The binder covers a largely hydrophobic surface of its target, a DUF551 domain-containing protein from Streptomycetaceae. This surface takes in a strand near the N terminus, a central strand bearing tryptophan and valine, and a proline-containing loop that leads into another strand and a helix.

Target sequence: MVALQTSVTWVDVRERFPEIGMPVAAAITGRYPAEGDDGDRASGEEFWLVRPMYYTDWYETRDGVTHHHCFVDSDEVVRFPYDRDSDDSVTHWAELPTLPGMETHFLGGQDVEPALRRAWQKPAGA

Starting minibinder, 65 residues: ERIFEFEVAYQLRDDGRRIGILVIRYRIINDGDRSTLTAEPTSVEVDDDDEDLFRDLLERFRRLR

This is the structural model for those sequences.
Amino acid sequence: MVALQTSVTWVDVRERFPEIGMPVAAAITGRYPAEGDDGDRASGEEFWLVRPMYYTDWYETRDGVTHHHCFVDSDEVVRFPYDRDSDDSVTHWAELPTLPGMETHFLGGQDVEPALRRAWQKPAGA
Amino acid sequence: ERIFEFEVAYQLRDDGRRIGILVIRYRIINDGDRSTLTAEPTSVEVDDDDEDLFRDLLERFRRLR
């Protein structure tokens, strides 16, 4: 199967949110805790990374807490745009290509790991 | 240069009903102010073993290029 290759367009989340449920590559920035360092630094080493997430304007966690305007991954980790009170936050996003004209949603819950494991075990050309 | 790789499992839906599972491997290469993305489907499974739907889904992916 042929891989698609394309340029990435990063969108600042302050300019525009993704469509609800759209799978995106989320650019996440933050700082590690400053344990063991002297006290003249407000926070530890900066990091940024890219993770697959989707955007929603409403999300209820398993313990009943409701969040708004957030990004959620397949492990149900919730992140917020430019959240100063959190160790990390989402600043940019880019659309993840899926199938044109097909309704696609993140597979969640207990089905995720078996599906990934089956994909890894398929023979070439299947 | 930073490289990010991950796989995403999707449920495929038709009129709100799940019809299958799609797994895509993504690779994003960030080289300063430019980023490129590679998407490669690694698995397509259709509920009820519908061969015609399976073939159609694979053909759609080939046409993304």
């Amino acid at each position: 199967m042929v891989a698609l290759q394309t340029s990435v367009t990063w969108v600042d989340v302050r300019e525009r949110f993704p469509e609800i449920g759209m799978p995106v590559a989320a650019a996440i920035t933050g700082r590690y805790p400053a344990e063991g360092d002297d006290g003249d630094r407000a926070s530890g080493e900066e990091f940024w990374l890219v993770r697959p997430m989707y955007y929603t304007d409403w999300y209820e966690t398993r313990d009943g807490v409701t969040h708004h305007h957030c990004f959620v991954d397949s492990d149900e980790v919730v992140r917020f745009p430019y959240d100063r009170d959190s160790d990390d936050s989402v600043t940019h996003w880019a659309e993840l290509p899926t199938l044109p004209g097909m309704e696609t949603h993140f597979l969640g819950g207990q089905d995720v790991e078996p599906a990934l494991r089956r994909a890894w075990q398929k023979p070439a050309g299947a | 240069e930073r490289i990010f790789e991950f796989e995403v499992a999707y449920q495929l839906r038709d009129d709100g009903r799940r019809i299958g599972i799609l797994v895509i491997r993504y690779r994003i290469i960030n080289d300063g102010d430019r980023s490129t993305l590679t998407a490669e489907p690694t698995s397509v499974e259709v509920d009820d073993d519908d061969e015609d739907l399976f073939r159609d889904l694979l053909e759609r992916f080939r046409r993304l290029r």

All structures and binding effects described here are computed predictions, not measurements. Replacement positions always refer to the binder, while residues written like W48 belong to the target unless assigned to the binder.

At the start, the binder's first strand pairs with the backbone of E103, H105 and L107, and its third strand with that of L4, T6 and V8. Its second strand and helix both meet L99. Each candidate is made from the best design so far and compared with it.

## Positions 2 and 21

On the first strand, the binder's R2 lies against W48 and hydrogen-bonds to its backbone. On the second, the binder's I21 contacts L107. What follows from R to K at position 2 and I to E at position 21?

Result: The pair is predicted to be neutral and is not kept. Lysine still meets W48 but lacks the hydrogen bond, while glutamate leaves L107 for a salt bridge with R118. These changes may offset one another.

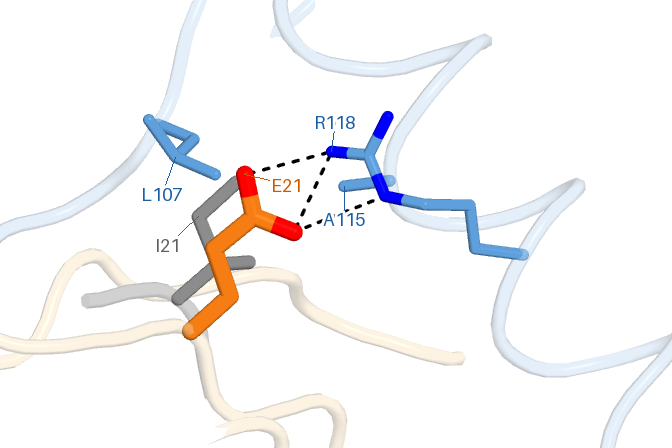
I to E at position 21, with the old side chain gray, the new one orange, and target residues L107, A115 and R118 blue. The close-ups each come from a single predicted structure, whose polar contacts are dashed; the discussion ignores those that don't recur across predictions.

## Positions 9, 23, 37 and 41

Position 9 pairs with L107, position 23 contacts L116 and A119, position 37 rests on T6, V8 and P97, and position 41 grazes M1 and V2. How does the binder fare with A to E at position 9, V to F at position 23, L to Y at position 37 and P to G at position 41?

Result: This candidate is predicted to be severely damaging and is dropped. No reliable bound arrangement emerges, so contacts cannot explain the loss. Added charge or bulk at hydrophobic sites is a possible cause.

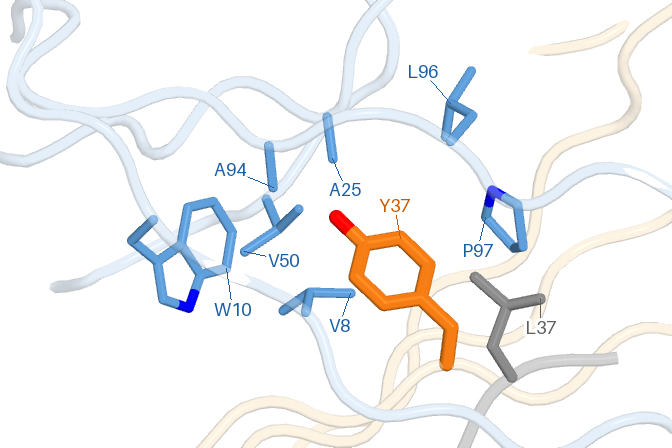
L to Y at position 37, with target residues including V8, W10, L96 and P97.

## Positions 2 and 45

The binder's R2 hydrogen-bonds to W48, and its E45, on the third strand, forms a salt bridge with R118. What do R to Q at position 2 and E to R at position 45 do?

Result: They are predicted to be tolerated, and the starting design stays. Glutamine only brushes W48, and the new arginine lies against A119. Neither the hydrogen bond nor the salt bridge appears essential.

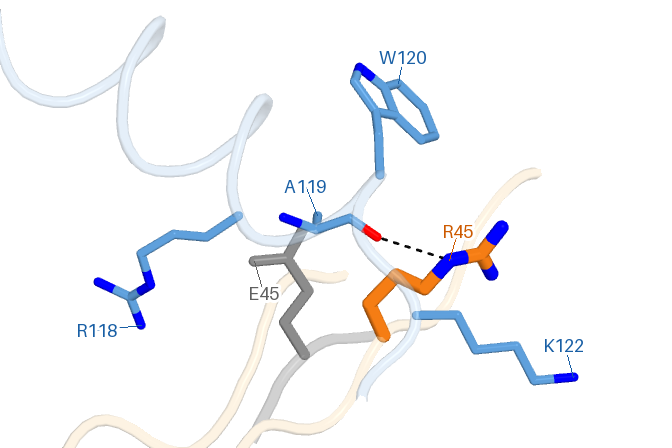
E to R at position 45, with target residues R118, A119, W120 and K122.

## Positions 9, 22, 39 and 45

Positions 9 and 39 pair with the backbones of L107 and L4, respectively, position 22 touches L99, and position 45 bridges to R118. What happens with A to M at position 9, L to K at position 22, A to L at position 39 and E to Y at position 45?

Result: The combination is computed to be unfavorable and is set aside. Both backbone pairings survive and leucine reaches P97, but the binder shifts and tyrosine finds no lasting partner. Lysine beside the hydrophobic L99 may contribute to the loss, as may the bulk of methionine against L107.

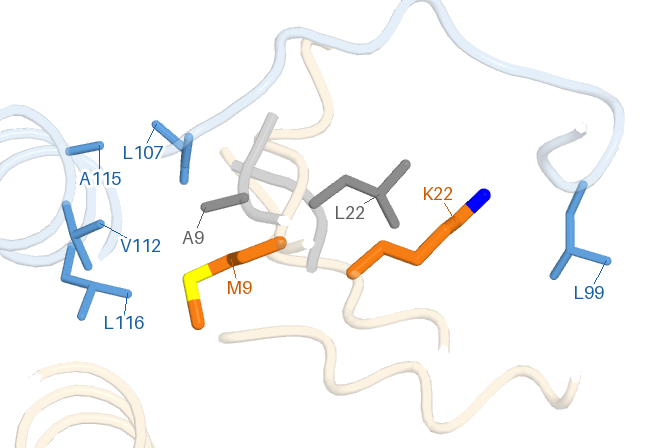
A to M at position 9 and L to K at position 22, with target residues including L99, L107 and L116.

## Positions 7, 23, 44 and 60

Consider E to Y at position 7, V to Q at position 23, V to E at position 44 and R to L at position 60. Beforehand, position 7 hydrogen-bonds to W120, position 23 meets L116 and A119, position 44 has no stable partner, and position 60 skims the loop from L99 to M102. Which way does the prediction go?

Result: A neutral effect is predicted, and nothing is carried forward. Positions 7 and 23 disengage, position 44 stays free, the new leucine meets P100, and the binder's F54 reaches L99. Gains on the target's loop may balance losses on its helix.

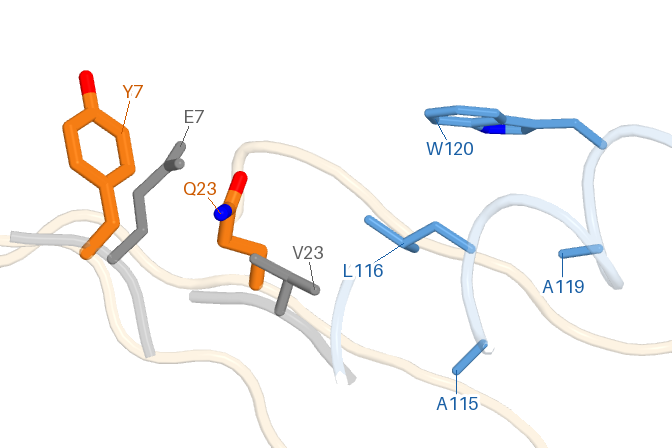
V to Q at position 23 and E to Y at position 7, with target residues A115, L116, A119 and W120.

## Positions 8 and 24

The binder's V8 sits against P52 and F106, and its I24 lightly touches P97 and T98. What comes of V to F at position 8 and I to L at position 24?

Result: The replacements are predicted to be tolerated but are not adopted. Phenylalanine keeps P52 and exchanges F106 for P23 and M53, while leucine settles against T98. There seems to be room for a ring at position 8.

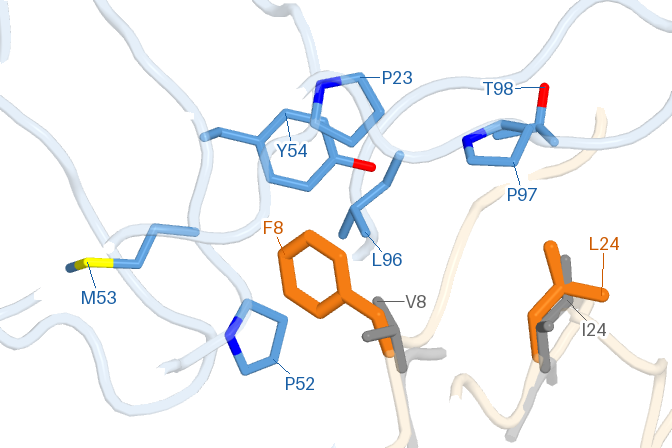
V to F at position 8 and I to L at position 24, with target residues including P23, P52, M53 and T98.

## Positions 6, 21, 39 and 45

The ring at position 6 spans V50, P52 and L96, while positions 21, 39 and 45 engage L107, L4 and R118, respectively. What is the effect of F to V at position 6, I to Y at position 21, A to V at position 39 and E to G at position 45?

Result: The set is predicted to be deleterious and is discarded. Tyrosine finds A119 and position 39 adds P97, but glycine loses R118 and position 6 retains only P52. Poorer coverage of that hydrophobic patch is a plausible cause.

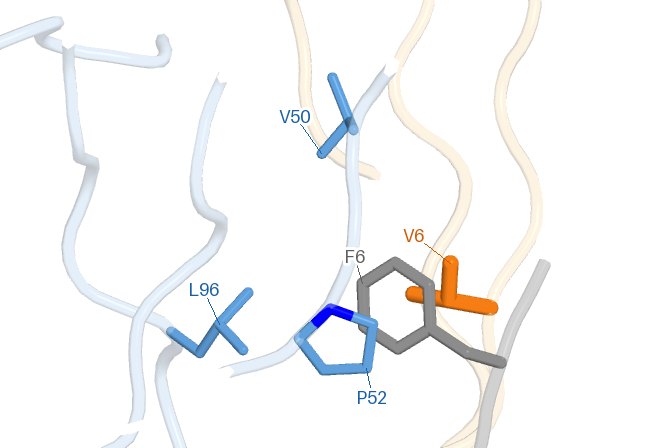
F to V at position 6, with target residues V50, P52 and L96.

## Positions 30, 42, 43 and 57

Position 30 contacts W48, position 42 grazes A119 and K122, position 43 rests on A119, and position 57, in the helix, meets L99 and M102. What follows from N to I at position 30, T to V at position 42, S to A at position 43 and L to A at position 57?

Result: This candidate is predicted to be advantageous and becomes the best design so far. Isoleucine touches both W10 and W48, valine makes a backbone hydrogen bond with A124, and both alanines keep their predecessors' partners. The binder's helix also engages P100. Exchanging polar side chains for nonpolar ones probably suits this surface, though no single replacement can be credited.

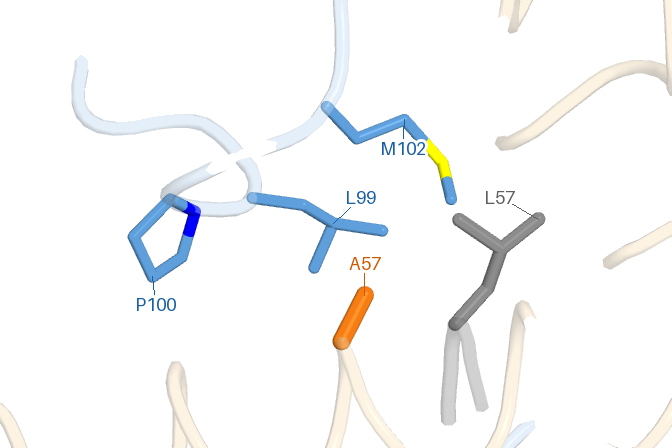
L to A at position 57, with target residues L99, P100 and M102.

## Positions 13, 22, 26 and 44

Position 13 lies along E103 and H105, position 22 touches L99, and position 44 now meets A124. The binder's Y26 covers L96 and P97 and hydrogen-bonds to the P97 backbone. How do R to K at position 13, L to A at position 22, Y to W at position 26 and V to D at position 44 fare?

Result: They are computed to be unfavorable and are not retained. Lysine preserves the old contacts, but alanine lets go of L99, tryptophan loses the hydrogen bond, and aspartate leaves A124. A looser fit around the target's loop may be responsible.

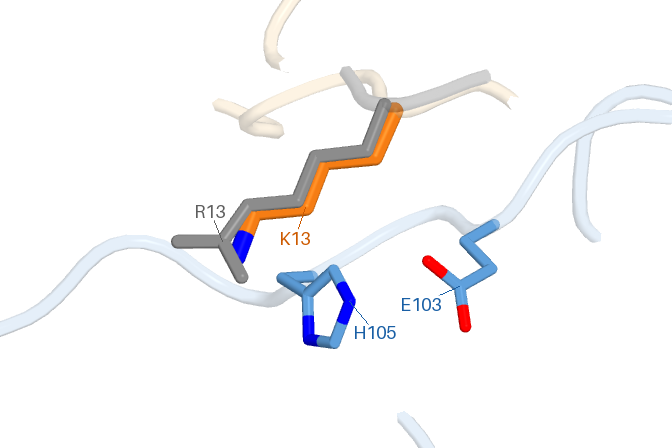
R to K at position 13, with target residues E103 and H105.

## Positions 6 and 9

The binder's F6 covers V50, P52 and L96, and its A9 sits against L107. What happens with F to Y at position 6 and A to K at position 9?

Result: A strongly deleterious effect is predicted, and the pair is dropped. The binder cannot be placed reliably, leaving no contacts to interpret. A long, charged side chain may fit poorly beside L107, but the tyrosine could share the blame.

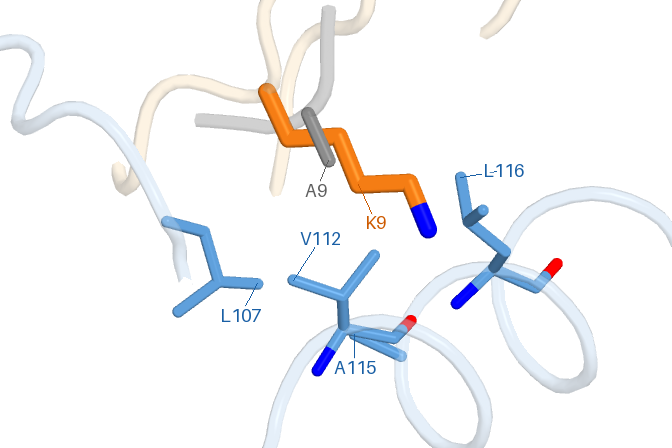
A to K at position 9, overlaid on the earlier design's pose, with target residues L107, V112, A115 and L116.

## Positions 6, 30, 54 and 61

Here F to Y at position 6 comes with I to P at position 30, F to M at position 54 and F to L at position 61. Position 6 starts on V50, P52 and L96, and position 30 on W10 and W48. Both helix rings touch L99, with position 61 also reaching V2, L4, T98 and P100. What is the outcome?

Result: The candidate is predicted to be damaging and is set aside. Tyrosine hydrogen-bonds to the V50 backbone but leaves L96, proline loses W10, and methionine and leucine contact only L99. The shorter reach at position 61 may be part of the cost.

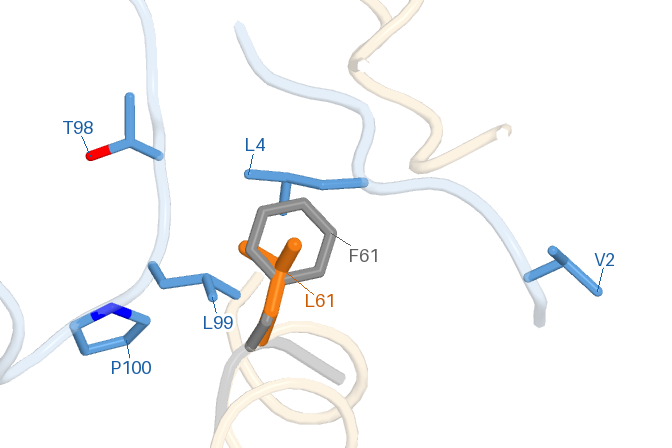
F to L at position 61, with target residues V2, L4, T98, L99 and P100.

## Positions 14, 35, 43 and 57

Position 14 brushes E103, position 35 pairs with V8 and hydrogen-bonds to W10, position 43 meets A119, and position 57 meets L99 and M102. What do D to M at position 14, S to K at position 35, A to P at position 43 and A to G at position 57 bring?

Result: Together they are predicted to be neutral, and none is kept. Lysine holds the backbone pairing and touches W10 without the hydrogen bond, while the other new residues make little or no contact. Fresh contacts from positions 42 and 44 to the target's helix may compensate.

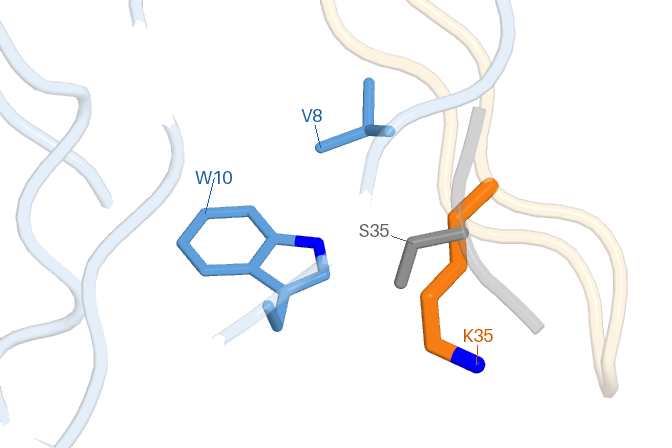
S to K at position 35, with target residues V8 and W10.

## Positions 2, 35, 41 and 53

Positions 2 and 35 hydrogen-bond to W48 and W10, respectively, position 41 rests on V2, and position 53 skims M102. How does the binder respond to R to K at position 2, S to A at position 35, P to T at position 41 and L to R at position 53?

Result: The change is computed to be unfavorable and is not adopted. Positions 2 and 53 behave as before, but threonine draws away from V2, and both the new alanine and the binder's I30 lose W10. Since the candidate with lysine at position 35 is predicted to be tolerated, covering W10 may matter more than hydrogen-bonding to it.

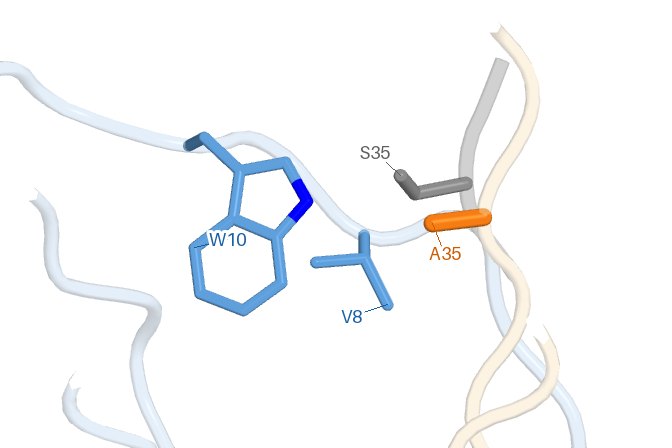
S to A at position 35, with target residues V8 and W10.

## Positions 10, 30, 43 and 57

The binder's Y10 nestles among P23, T98, T104, H105 and F106. Position 30 touches W10 and W48, position 43 touches A119, and position 57 touches L99 and M102. What comes of Y to N at position 10, I to V at position 30, A to G at position 43 and A to L at position 57?

Result: This combination is predicted to be deleterious and is discarded. Asparagine retains only T104, valine only W48, and glycine scarcely reaches A119, while leucine keeps both partners. Removing the broadly engaged aromatic ring is a likely contributor.

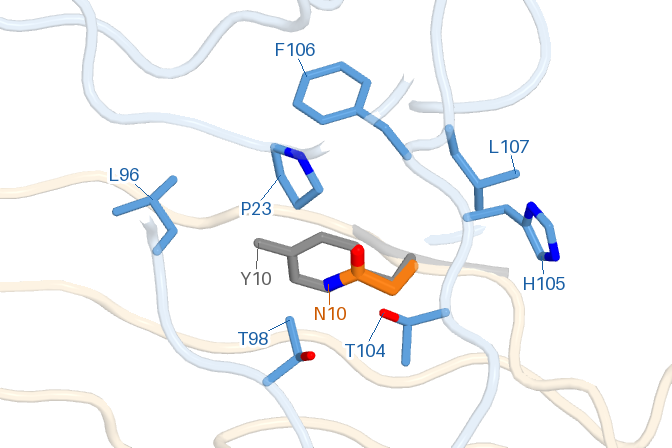
Y to N at position 10, with target residues including P23, T98, T104, H105 and F106.

## Positions 38 and 45

On the third strand, the binder's T38 grazes L4 and Q5, and its E45 bridges to R118. What is the effect of T to V at position 38 and E to D at position 45?

Result: The pair is predicted to be beneficial and is carried forward. Valine lies against Q5, and aspartate keeps the salt bridge while adding A119. Valine's preference for strands and a closer fit of the shorter acid may both help.

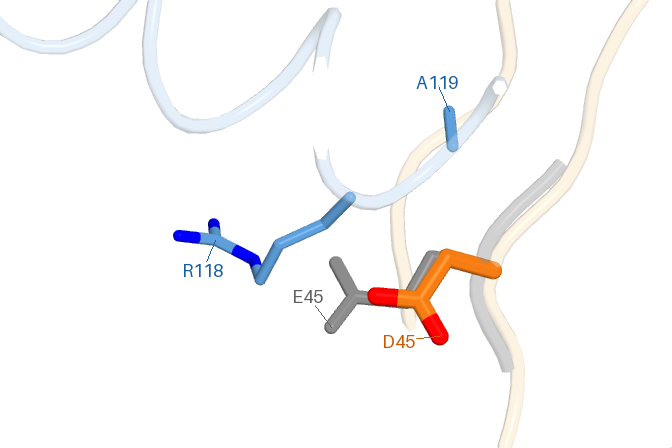
E to D at position 45, with target residues R118 and A119.

## Positions 6 and 37

The binder's F6 now contacts V50, R51, P52 and L96, and its L37 contacts T6, V8 and P97. What follows from F to W at position 6 and L to H at position 37?

Result: The candidate is computed to be highly unfavorable and is dropped. Tryptophan gains A25 and a hydrogen bond to the V50 backbone but loses L96, and histidine loses P97. These modest changes do not fully explain so large an effect, though burying polar histidine in a hydrophobic site may be costly.

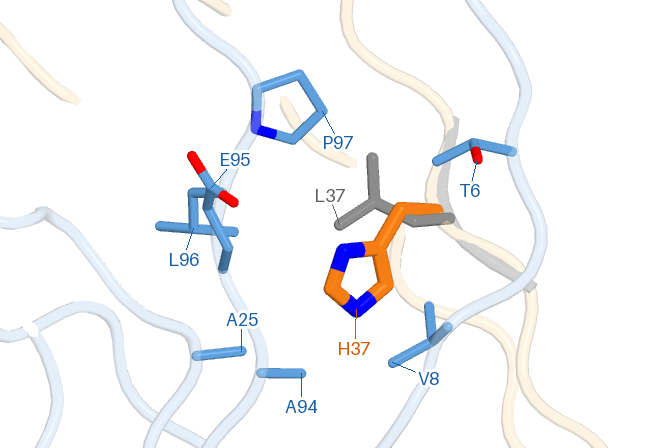
L to H at position 37, with target residues including T6, V8, L96 and P97.

## The resulting design

The best design overall combines N to I at position 30, T to V at positions 38 and 42, S to A at position 43, E to D at position 45 and L to A at position 57. It is computed to be far more favorable than the start, and its interface is modelled with confidence.

Final sequence: ERIFEFEVAYQLRDDGRRIGILVIRYRIIIDGDRSTLVAEPVAVDVDDDDEDLFRDALERFRRLR

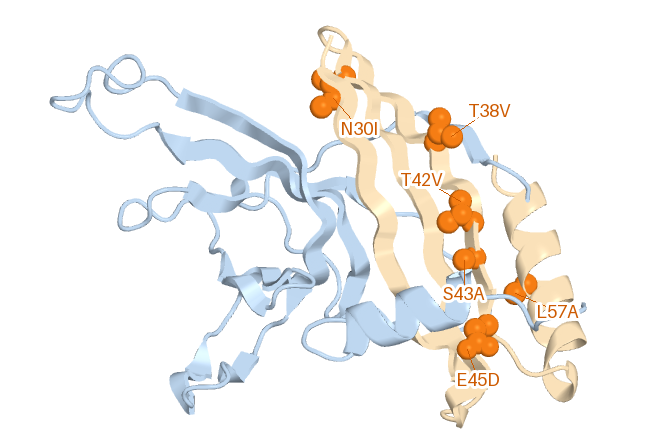
The whole final complex, with the target pale blue, the binder pale orange, and side chains that differ from the start as orange spheres.

## What does this target want?

The predictions favor a binder that pairs with the target's backbone through positions 9, 11 and 13 on one strand and positions 35, 37 and 39 on another, with hydrophobic side chains covering the surface between. They favor phenylalanine at position 6 over V50, P52 and L96, tyrosine at position 10 beside F106, a small alanine at position 9, and leucine at position 37. Around P97 and L99, the preferred set is leucine at position 22, tyrosine at position 26 and phenylalanine at position 61.

Nonpolar residues at positions 30, 38, 42 and 43, alanine at position 57 and aspartate at position 45 accompany the predicted gains, although the salt bridge to R118 appears dispensable. Positions 2, 7, 8 and 24 seem permissive.

The predictions argue against long or charged residues at position 9, polar aromatic rings at position 37, valine, tyrosine or tryptophan at position 6, and smaller side chains at positions 10, 22 and 61. Because every candidate combines replacements, each of these preferences remains an inference.